Substitutions in an antibody Fv designed against a Pseudomonas aeruginosa DUF2283 domain-containing protein

Target sequence: MAVMGVVCGYHASLPRYAVRTDDGFAIVDVLVGELRIGDSVRGPLENNGMAVLINRTTGELVEVAVEAVHASQDAAESLLRRK

Starting Fv, with heavy (HC) and light (LC) chains each numbered sequentially: VH: QVQLVQSGAEVKKPGSSVKVSCKASGGSLDDSIIGWVRQAPGQGLEWVGSVIWDYGTTNYARKFQGRVTITADKSSNIAYMELTSLRFEDTAVYYCARGSAFYFRYEGVISSSAMDVWGQGTTVTVSS VL: QSALTQPPSASGSPGQSVTISCTGTYNDDGYLDAVSWYQQHAGKVPKLMIFEVSERASGVPDRFSGSKSGNTASLTVSGLQAEDEADYYCSSFKPGSGYLVFGGGTKLTVL

Structure prediction before any mutation:
């Protein structure tokens, strides 16, 4: 199921990003492509696993591993910093 | 609030090495990135490299690759930068600086990777 | 030979606005991403003013503002005051890679 989201966080040296959706936060690891703060994305952010997102801001596809979905603010922050 | 205190000034000969320490006090470096930035006399800021405190991952500026080693000693709460094969042009003030290892914004900034805490600087003079 | 180009100097009179530019190249190290601005008074350590292009650091007055258009970031200092006389450095931080680059710096003089 595809949802819309906005990139709102990153890890400094891991390709890990937080995406805000209507139902909380998703945490993704980027495998191929780029995400930047403020980018609008669309894709299967309701299940963990491998996914392809559309970066609607750049028009490019982004391959990710979805590590968490529906996270609270506190959970998203914790997951971003997790080693 | 965390504070960074650096080791004292060093005078070194060309070809030798220097190891500068950066000790954190008054707070934790958990979830921090510690960067090293130098400034030669009359010159601008130059990034040397960084270490992610929690897991020791390093990144070095290309011009220093092979000559610099940055480490984090969690037991002592000290980060180190060692620069080898010193040259006259390595004469500079060397700063350590801390930022968060992640950025997160939701209804305001929760965390920032920018360098918001700086050590006092360590002058390294390379002279024959 | 910084990957980020700043004018070497800028000036203004008290009460005026001054804008300092920071232009990246489109090569590997020169594109702008997480842009910050640092202020350094003579003989002092740098101080973070702006991060993530436009976010003010704690305690920084709102007369300091940042923006980005294309591969050029700008720091604007409005209501210029004598204590604003300092060197200003932009930086770009590359999430994921962990690389950081500084601009060459701009000496701001208050006339």
């Amino acid at each position: 199921m595809a949802v819309m989201g906005v990139v709102c966080g990153y890890h400094a040296s891991l390709p890990r990003y937080a995406v805000r959706t209507d139902d909380g936060f998703a945490i993704v690891d980027v495998l191929v492509g780029e995400l930047r703060i403020g980018d609008s994305v669309r894709g299967p952010l309701e299940n963990n696993g491998m996914a392809v997102l559309i970066n609607r801001t750049t028009g490019e596809l982004v391959e990710v591993a979805v590590e968490a979905v529906h996270a609270s603010q506190d959970a998203a922050e914790s997951l971003l910093r997790r080693k | 609030q965390v504070q960074l205190v650096q080791s004292g000034a060093e005078v070194k000969k060309p070809g030798s090495s220097v190891k500068v320490s950066c000790k954190a006090s008054g707070g934790s470096l958990d979830d921090s990135i510690i960067g090293w930035v130098r400034q030669a006399p009359g010159q601008g800021l130059e990034w040397v490299g960084s270490v992610i405190w929690d897991y020791g991952t390093t990144n070095y500026a290309r011009k220093f690759q092979g000559r610099v080693t940055i480490t984090a000693d969690k037991s002592s709460n000290i980060a180190y930068m060692e620069l080898t094969s010193l040259r006259f042009e390595d004469t500079a003030v060397y700063y350590c600086a801390r930022g968060s290892a992640f950025y997160f914004r939701y209804e305001g900034v929760i965390s920032s990777s920018a360098m918001d805490v700086w050590g006092q600087g360590t002058t390294v003079t390379v002279s024959s | 030979q910084s990957a980020l180009t700043q004018p070497p100097s800028a000036s203004g009179s008290p009460g005026q606005s001054v804008t300092i530019s920071c232009t990246g190249t489109y090569n590997d190290d020169g594109y702008l991403d997480a842009v910050s601005w640092y202020q350094q008074h003579a003989g002092k350590v740098p101080k973070l003013m702006i991060f993530e292009v436009s976010e003010r650091a704690s305690g920084v007055p709102d007369r300091f503002s940042g923006s980005k258009s294309g591969n050029t970031a700008s720091l604007t200092v409005s209501g210029l005051q004598a204590e604003d006389e300092a060197d200003y450095y932009c930086s770009s931080f590359k999430p994921g890679s962990g690389y950081l680059v500084f601009g060459g710096g701009t000496k701001l003089t208050v006339l």

All structures and binding effects reported here were predicted rather than measured.

1. HC F to V at position 104 with HC S to F at position 113 was evaluated against the starting parent, and the prediction was strongly unfavorable. HC F104 had nestled among target C8, A18, F25, A76, E77 and L80, while HC S113 hydrogen-bonded to target Y10. The variant could not be placed reliably; an underfilled pocket or the lost hydroxyl may have been responsible.

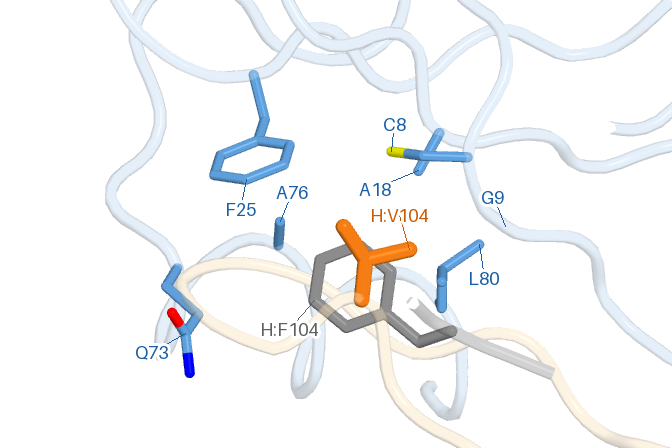
HC F to V at position 104, overlaid on the parent pose, with the old side chain gray, the new orange, and target residues including C8, F25 and L80 blue. Each close-up shows one of several predicted models, with close polar atoms joined by dashes; only those that persist from model to model count as bonds in the text.

2. HC I to V at position 52 with HC F to P at position 102 was computed to be strongly negative for binding. HC I52 had contacted target S13, and HC F102 had lain against target helix residues E77 and R81. No dependable pose emerged. Proline removes the aromatic ring and restricts the backbone, but its effect was not isolated.

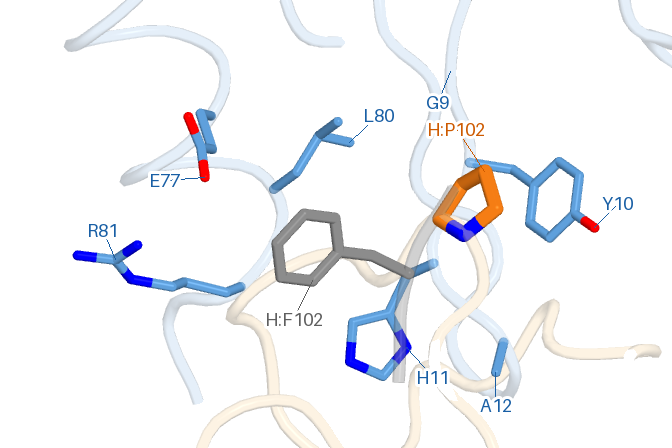
HC F to P at position 102, overlaid on the parent pose near target E77, L80 and R81.

3. The variant with HC D to I at position 54 and HC F to W at position 104 was predicted to perform worse than the parent. HC D54 had only grazed target K83. Tryptophan may have been too bulky for the pocket around HC F104, although the uncertain pose left this unresolved.

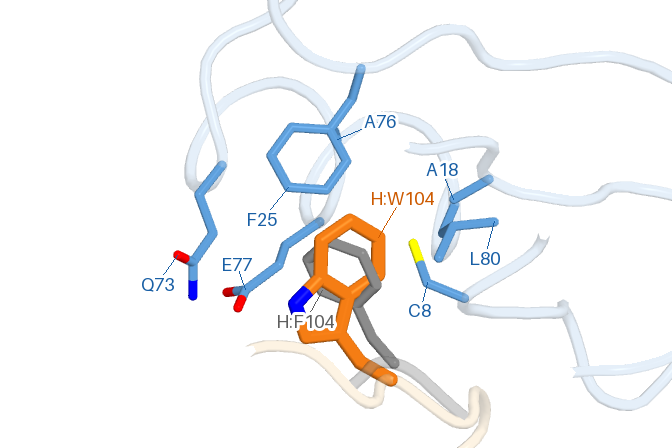
HC F to W at position 104, with target C8, A18, F25 and L80.

4. With HC Y to R at position 106 and LC P to W at position 95, predicted binding was much weaker. HC Y106 had rested against target R20, F25 and Q73, and LC P95 against target Y10. Charge repulsion from target R20 or crowding at Y10 was plausible, but no trustworthy pose was available to distinguish them.

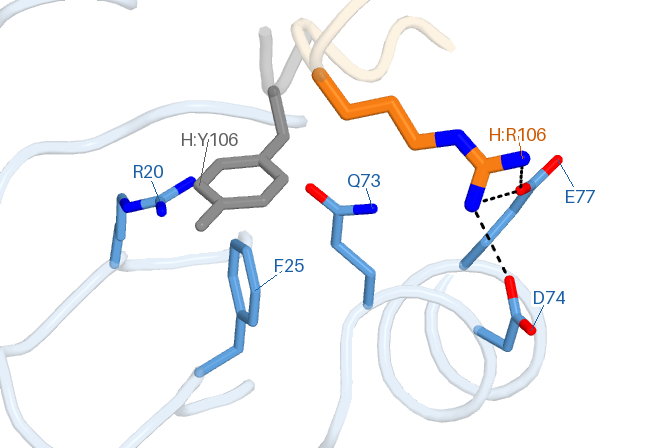
HC Y to R at position 106, with target R20, F25 and Q73.

5. LC F to H at position 93 was assessed alone, and the predicted effect was strongly unfavorable. The phenylalanine in CDR-L3 had covered target Y10 and A12. The variant's placement was uncertain, and the result suggested that a smaller, more polar ring suited this surface poorly.

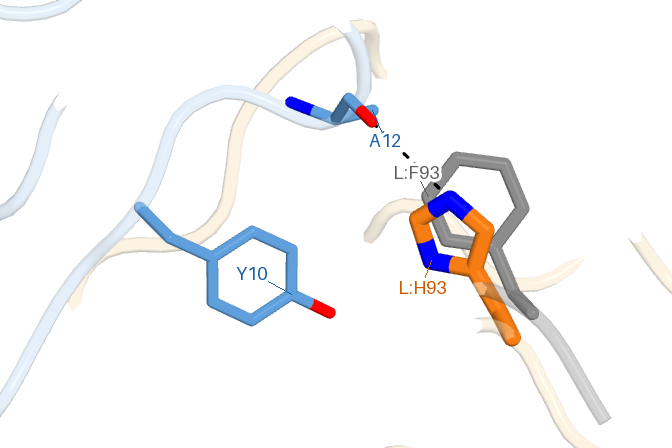
LC F to H at position 93, with target Y10 and A12.

6. For HC S to T at position 113, the computed outcome was strongly positive, and this variant became the parent. Threonine preserved both the hydrogen bond and the packing with target Y10, while HC F102 gained contact with target L80. The added methyl group may have filled space or steadied the hydroxyl, though the contacts changed little for so large a gain.

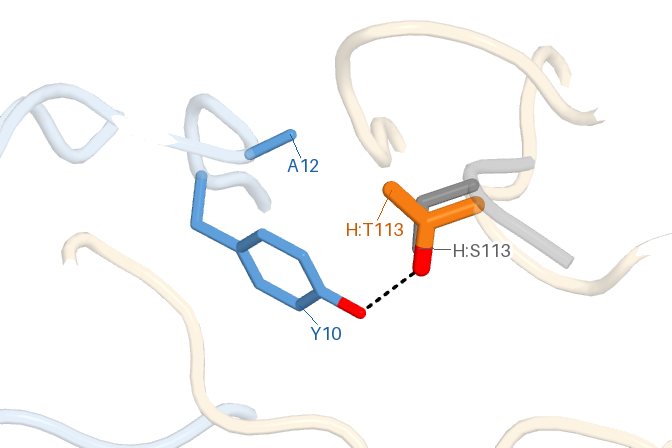
HC S to T at position 113, with target Y10 and A12.

7. The variant carrying HC F to Y at position 104 and LC S to G at position 97 performed far worse than the parent in the prediction. The tyrosine gained target Q73 but lost C8 and A76, and HC I110 lost target Q73. LC G97 formed a backbone hydrogen bond with target A12, which the serine had merely brushed. A hydroxyl in a largely nonpolar pocket may have been costly, as may a more flexible CDR-L3.

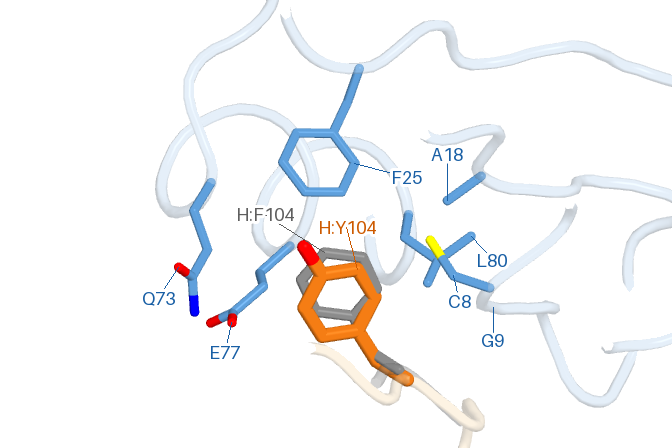
HC F to Y at position 104, with target C8, F25, Q73 and L80.

8. HC I to M at position 110 gave weaker predicted binding than the parent. Isoleucine had leaned on target Q73, whereas the more flexible methionine hardly reached it, and LC Y31 lost a hydrogen bond to target R36. Whether these modest changes caused the decline was unclear.

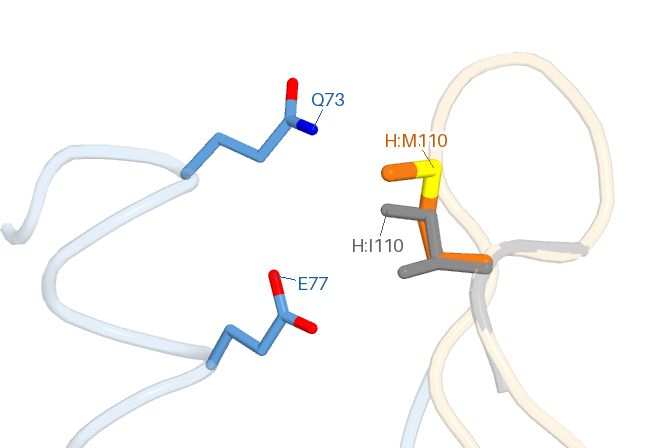
HC I to M at position 110, with target Q73 and E77.

9. HC Y to D at position 55 with HC Y to I at position 103 was predicted to be unfavorable. HC D55 still touched target K83 but lacked the tyrosine's hydrogen bonds to the target backbone at R81 and K83. HC I103 kept the backbone bond to target Y10 while losing C8 and I37, and HC T113 lost its bond to target Y10. New contacts with target H11 and S13 apparently did not compensate.

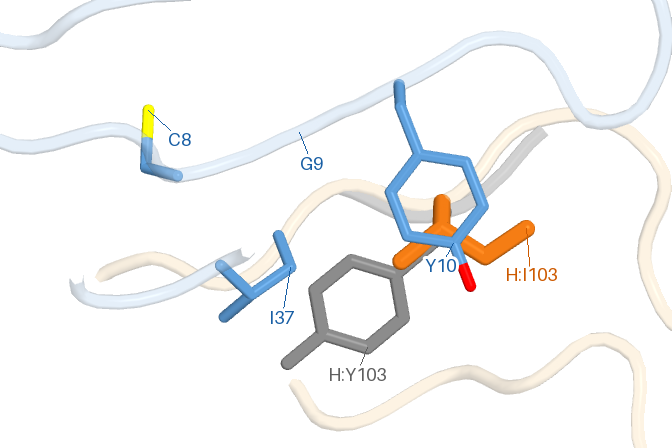
HC Y to I at position 103, with target C8, Y10 and I37.

10. HC I to D at position 52 with HC F to L at position 104 was computed to be positive for binding, and both were carried into the new parent. Either residue at HC position 52 made only marginal contact. Leucine retained target C8 and L80 from the phenylalanine's broader footprint, while HC I33 gained target A12 and HC I110 gained target E77. A compact hydrophobic residue may have let the loop settle better, but neither substitution was tested alone.

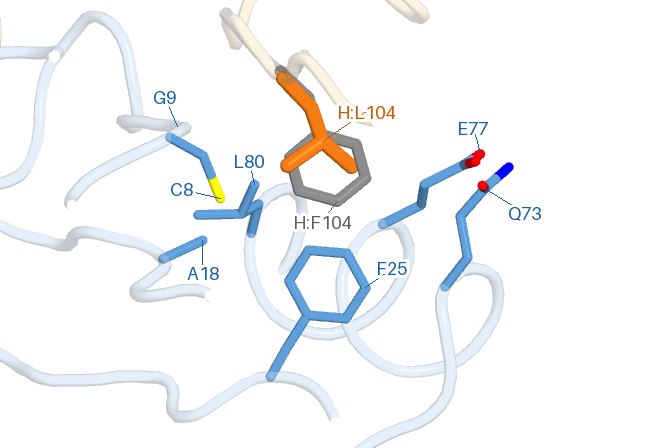
HC F to L at position 104, with target C8, F25 and L80.

11. The variant with HC Y to R at position 103 and HC R to Y at position 105 was modelled as far worse than the parent. Both positions kept their backbone hydrogen bonds, to target Y10 and C8 respectively, but HC R103 lost packing with target C8. HC T113 and LC E52 both lost hydrogen bonds to target Y10, although LC D33 gained one. Disturbance around that tyrosine probably contributed.

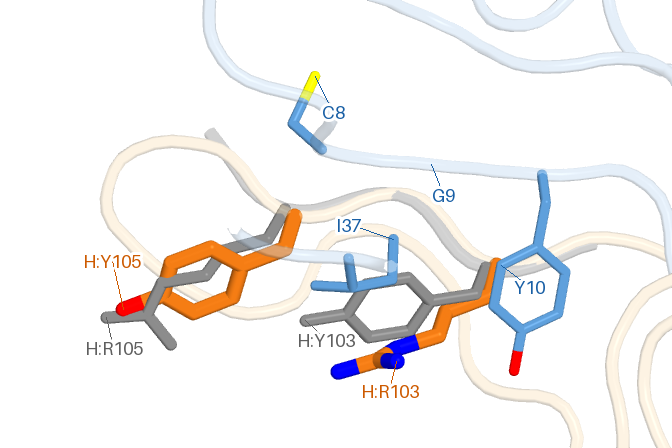
HC Y to R at position 103 and R to Y at position 105, with target C8, Y10 and I37.

12. HC I to S at position 110 with LC D to P at position 33 was roughly equivalent in predicted binding, and the parent was retained. Packing with target Q73 and E77 disappeared, as did the salt bridge from LC D33 to target R36. These contacts were either dispensable or offset by new ones with target S13, L14 and F25.

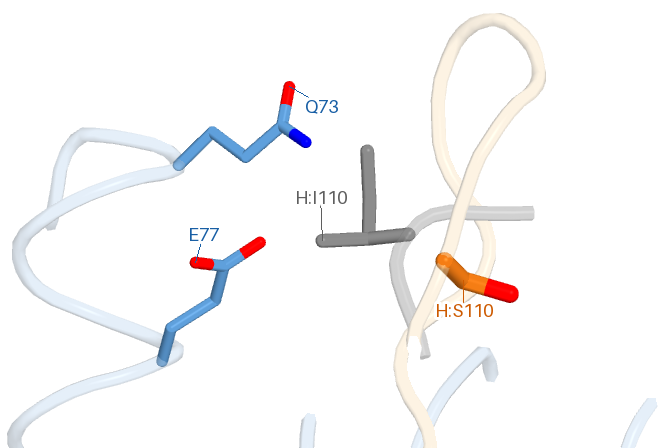
HC I to S at position 110, with target Q73 and E77.

13. HC Y to I at position 103 was evaluated with LC Y to A at position 31, and the prediction was strongly unfavorable. Isoleucine again failed to reach target C8 and I37. Alanine gave up the packing and hydrogen bond that LC Y31 had made with target R36. Either lost ring could have accounted for the result.

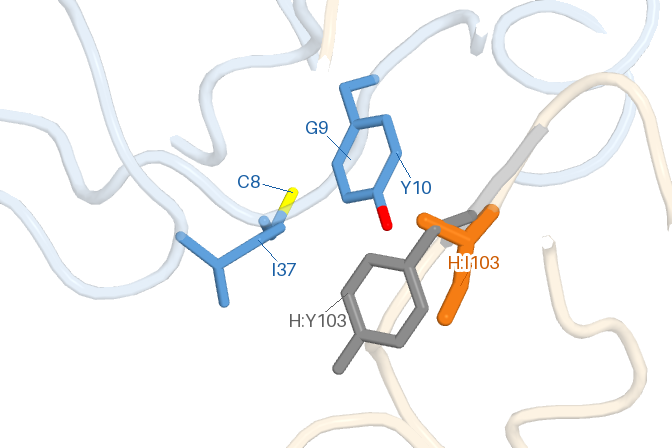
HC Y to I at position 103, with target C8, Y10 and I37.

14. The computed outcome of LC G to L at position 96 was strongly negative. Glycine had formed backbone hydrogen bonds with target H11 and A12. With leucine the pose shifted, leaving it in faint contact with target M4 and V6, while HC Y55 lost target R81 and K83. The close backbone approach probably left no room for a bulky side chain.

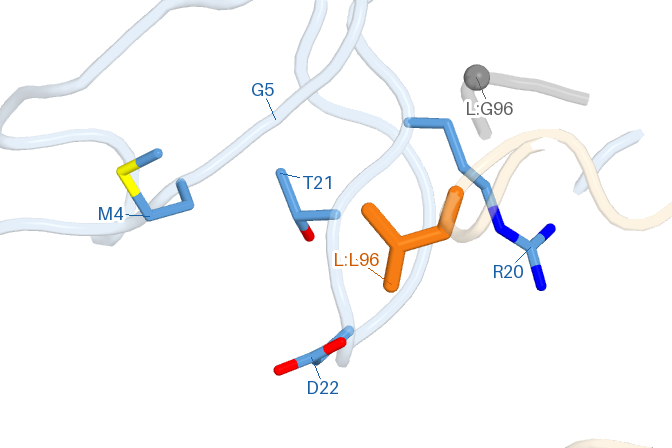
LC G to L at position 96, with the parent overlaid on the new pose near target M4, G5 and R20.

15. The variant with HC F to W at position 102 was predicted to perform on par with the parent and was not carried forward. Tryptophan lay against the same target residues, E77, L80 and R81. This helix face apparently accommodated a larger ring without rewarding it.

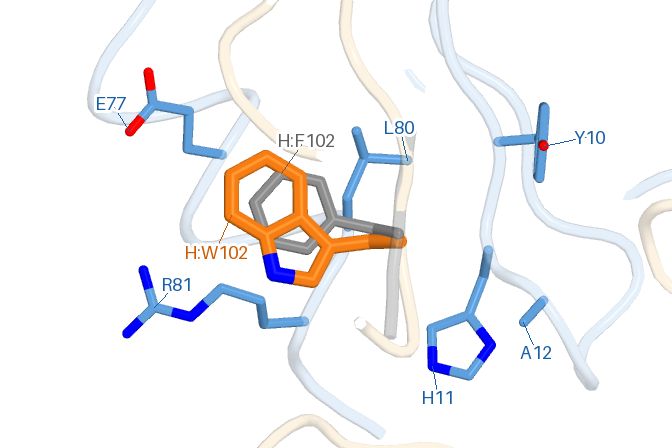
HC F to W at position 102, with target E77, L80 and R81.

16. HC Y to I at position 103, on its own, gave much weaker predicted binding. The backbone bond and packing with target Y10 persisted, but contact with target C8 and I37 was lost, and HC I110 lost target Q73. This substitution alone was therefore sufficient for a large decline, probably because isoleucine could not span the surface that tyrosine covered.

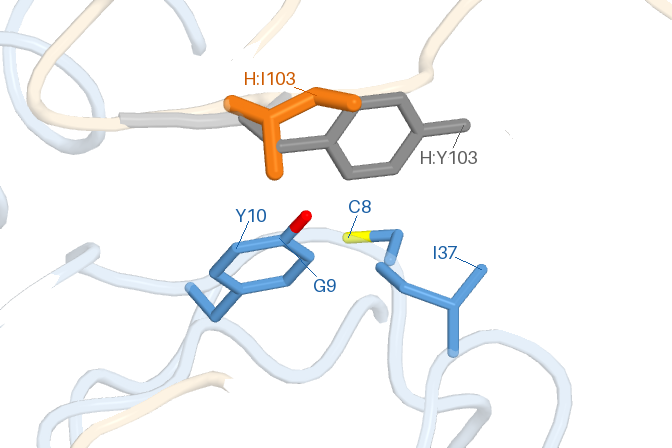
HC Y to I at position 103, with target C8, Y10 and I37.

17. For HC D to N at position 52 with HC T to E at position 113, the prediction was strongly unfavorable. Asparagine lost the slight contacts with target H11 and S13. Glutamate still hydrogen-bonded to target Y10 but lost threonine's contact with A12, and LC E52 no longer packed against target Y10. A longer, charged side chain may have crowded this site, although it was not tested separately.

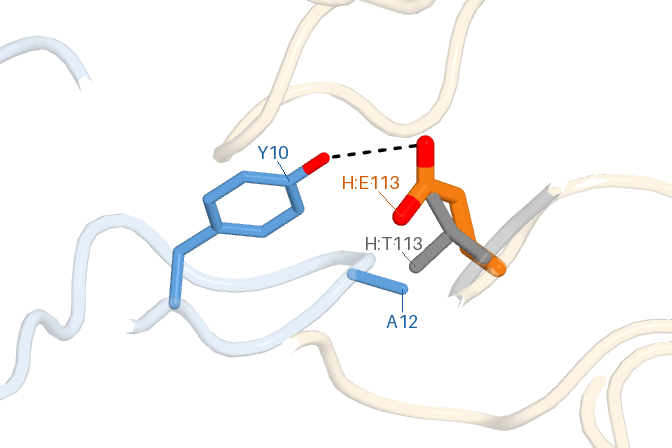
HC T to E at position 113, with target Y10 and A12.

18. HC Y to N at position 103 with HC Y to Q at position 106 was computed to be strongly negative for binding. HC N103 held onto target Y10 but lost C8 and I37, while HC Q106 kept target F25 and lost R20. The small amides probably could not replace the broad aromatic surfaces.

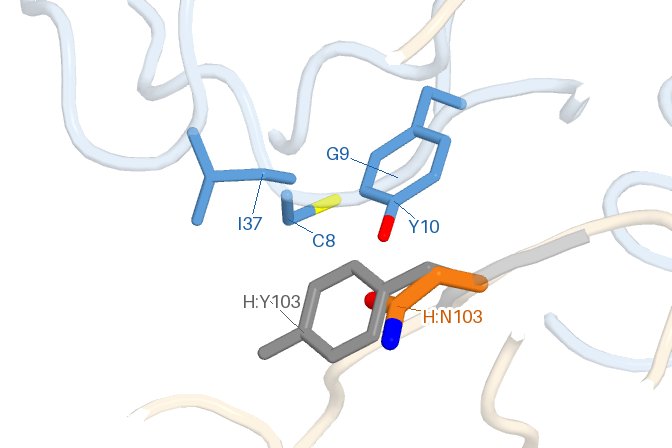
HC Y to N at position 103, with target C8, Y10 and I37.

The best design was variant 10, carrying HC I to D at position 52, F to L at position 104 and S to T at position 113. It had a confidently modelled interface and was predicted to bind far better than the starting Fv.

Final sequence: VH: QVQLVQSGAEVKKPGSSVKVSCKASGGSLDDSIIGWVRQAPGQGLEWVGSVDWDYGTTNYARKFQGRVTITADKSSNIAYMELTSLRFEDTAVYYCARGSAFYLRYEGVISSTAMDVWGQGTTVTVSS VL: QSALTQPPSASGSPGQSVTISCTGTYNDDGYLDAVSWYQQHAGKVPKLMIFEVSERASGVPDRFSGSKSGNTASLTVSGLQAEDEADYYCSSFKPGSGYLVFGGGTKLTVL

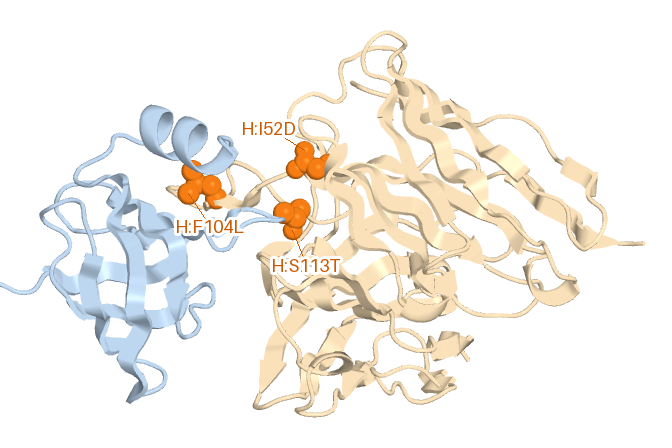
The final complex, with the target pale blue, the binder pale orange and side chains that differ from the start as orange spheres.

Overall, the predictions favored a binder that paired its backbone with target C8, Y10 and A12, through HC positions 105, 103 and 101, and enclosed the target Y10 side chain. Single substitutions supported tyrosine at HC 103, the small branched hydroxyl of threonine at HC 113, phenylalanine at LC 93 and glycine at LC 96, whose backbone met target H11 and A12. Against the target helix, HC 102 accepted either phenylalanine or tryptophan.

Paired substitutions gave less certain support to leucine at HC 104, beside target C8 and L80, and to keeping the tyrosines at HC 55 and 106. The contacts of HC I110 and LC D33 appeared more expendable, although methionine at HC 110 was disfavored. The predictions argued most clearly against smaller replacements for HC Y103, a polar ring at LC 93 and bulk at LC 96, and more tentatively against large side chains at HC 104 and 113.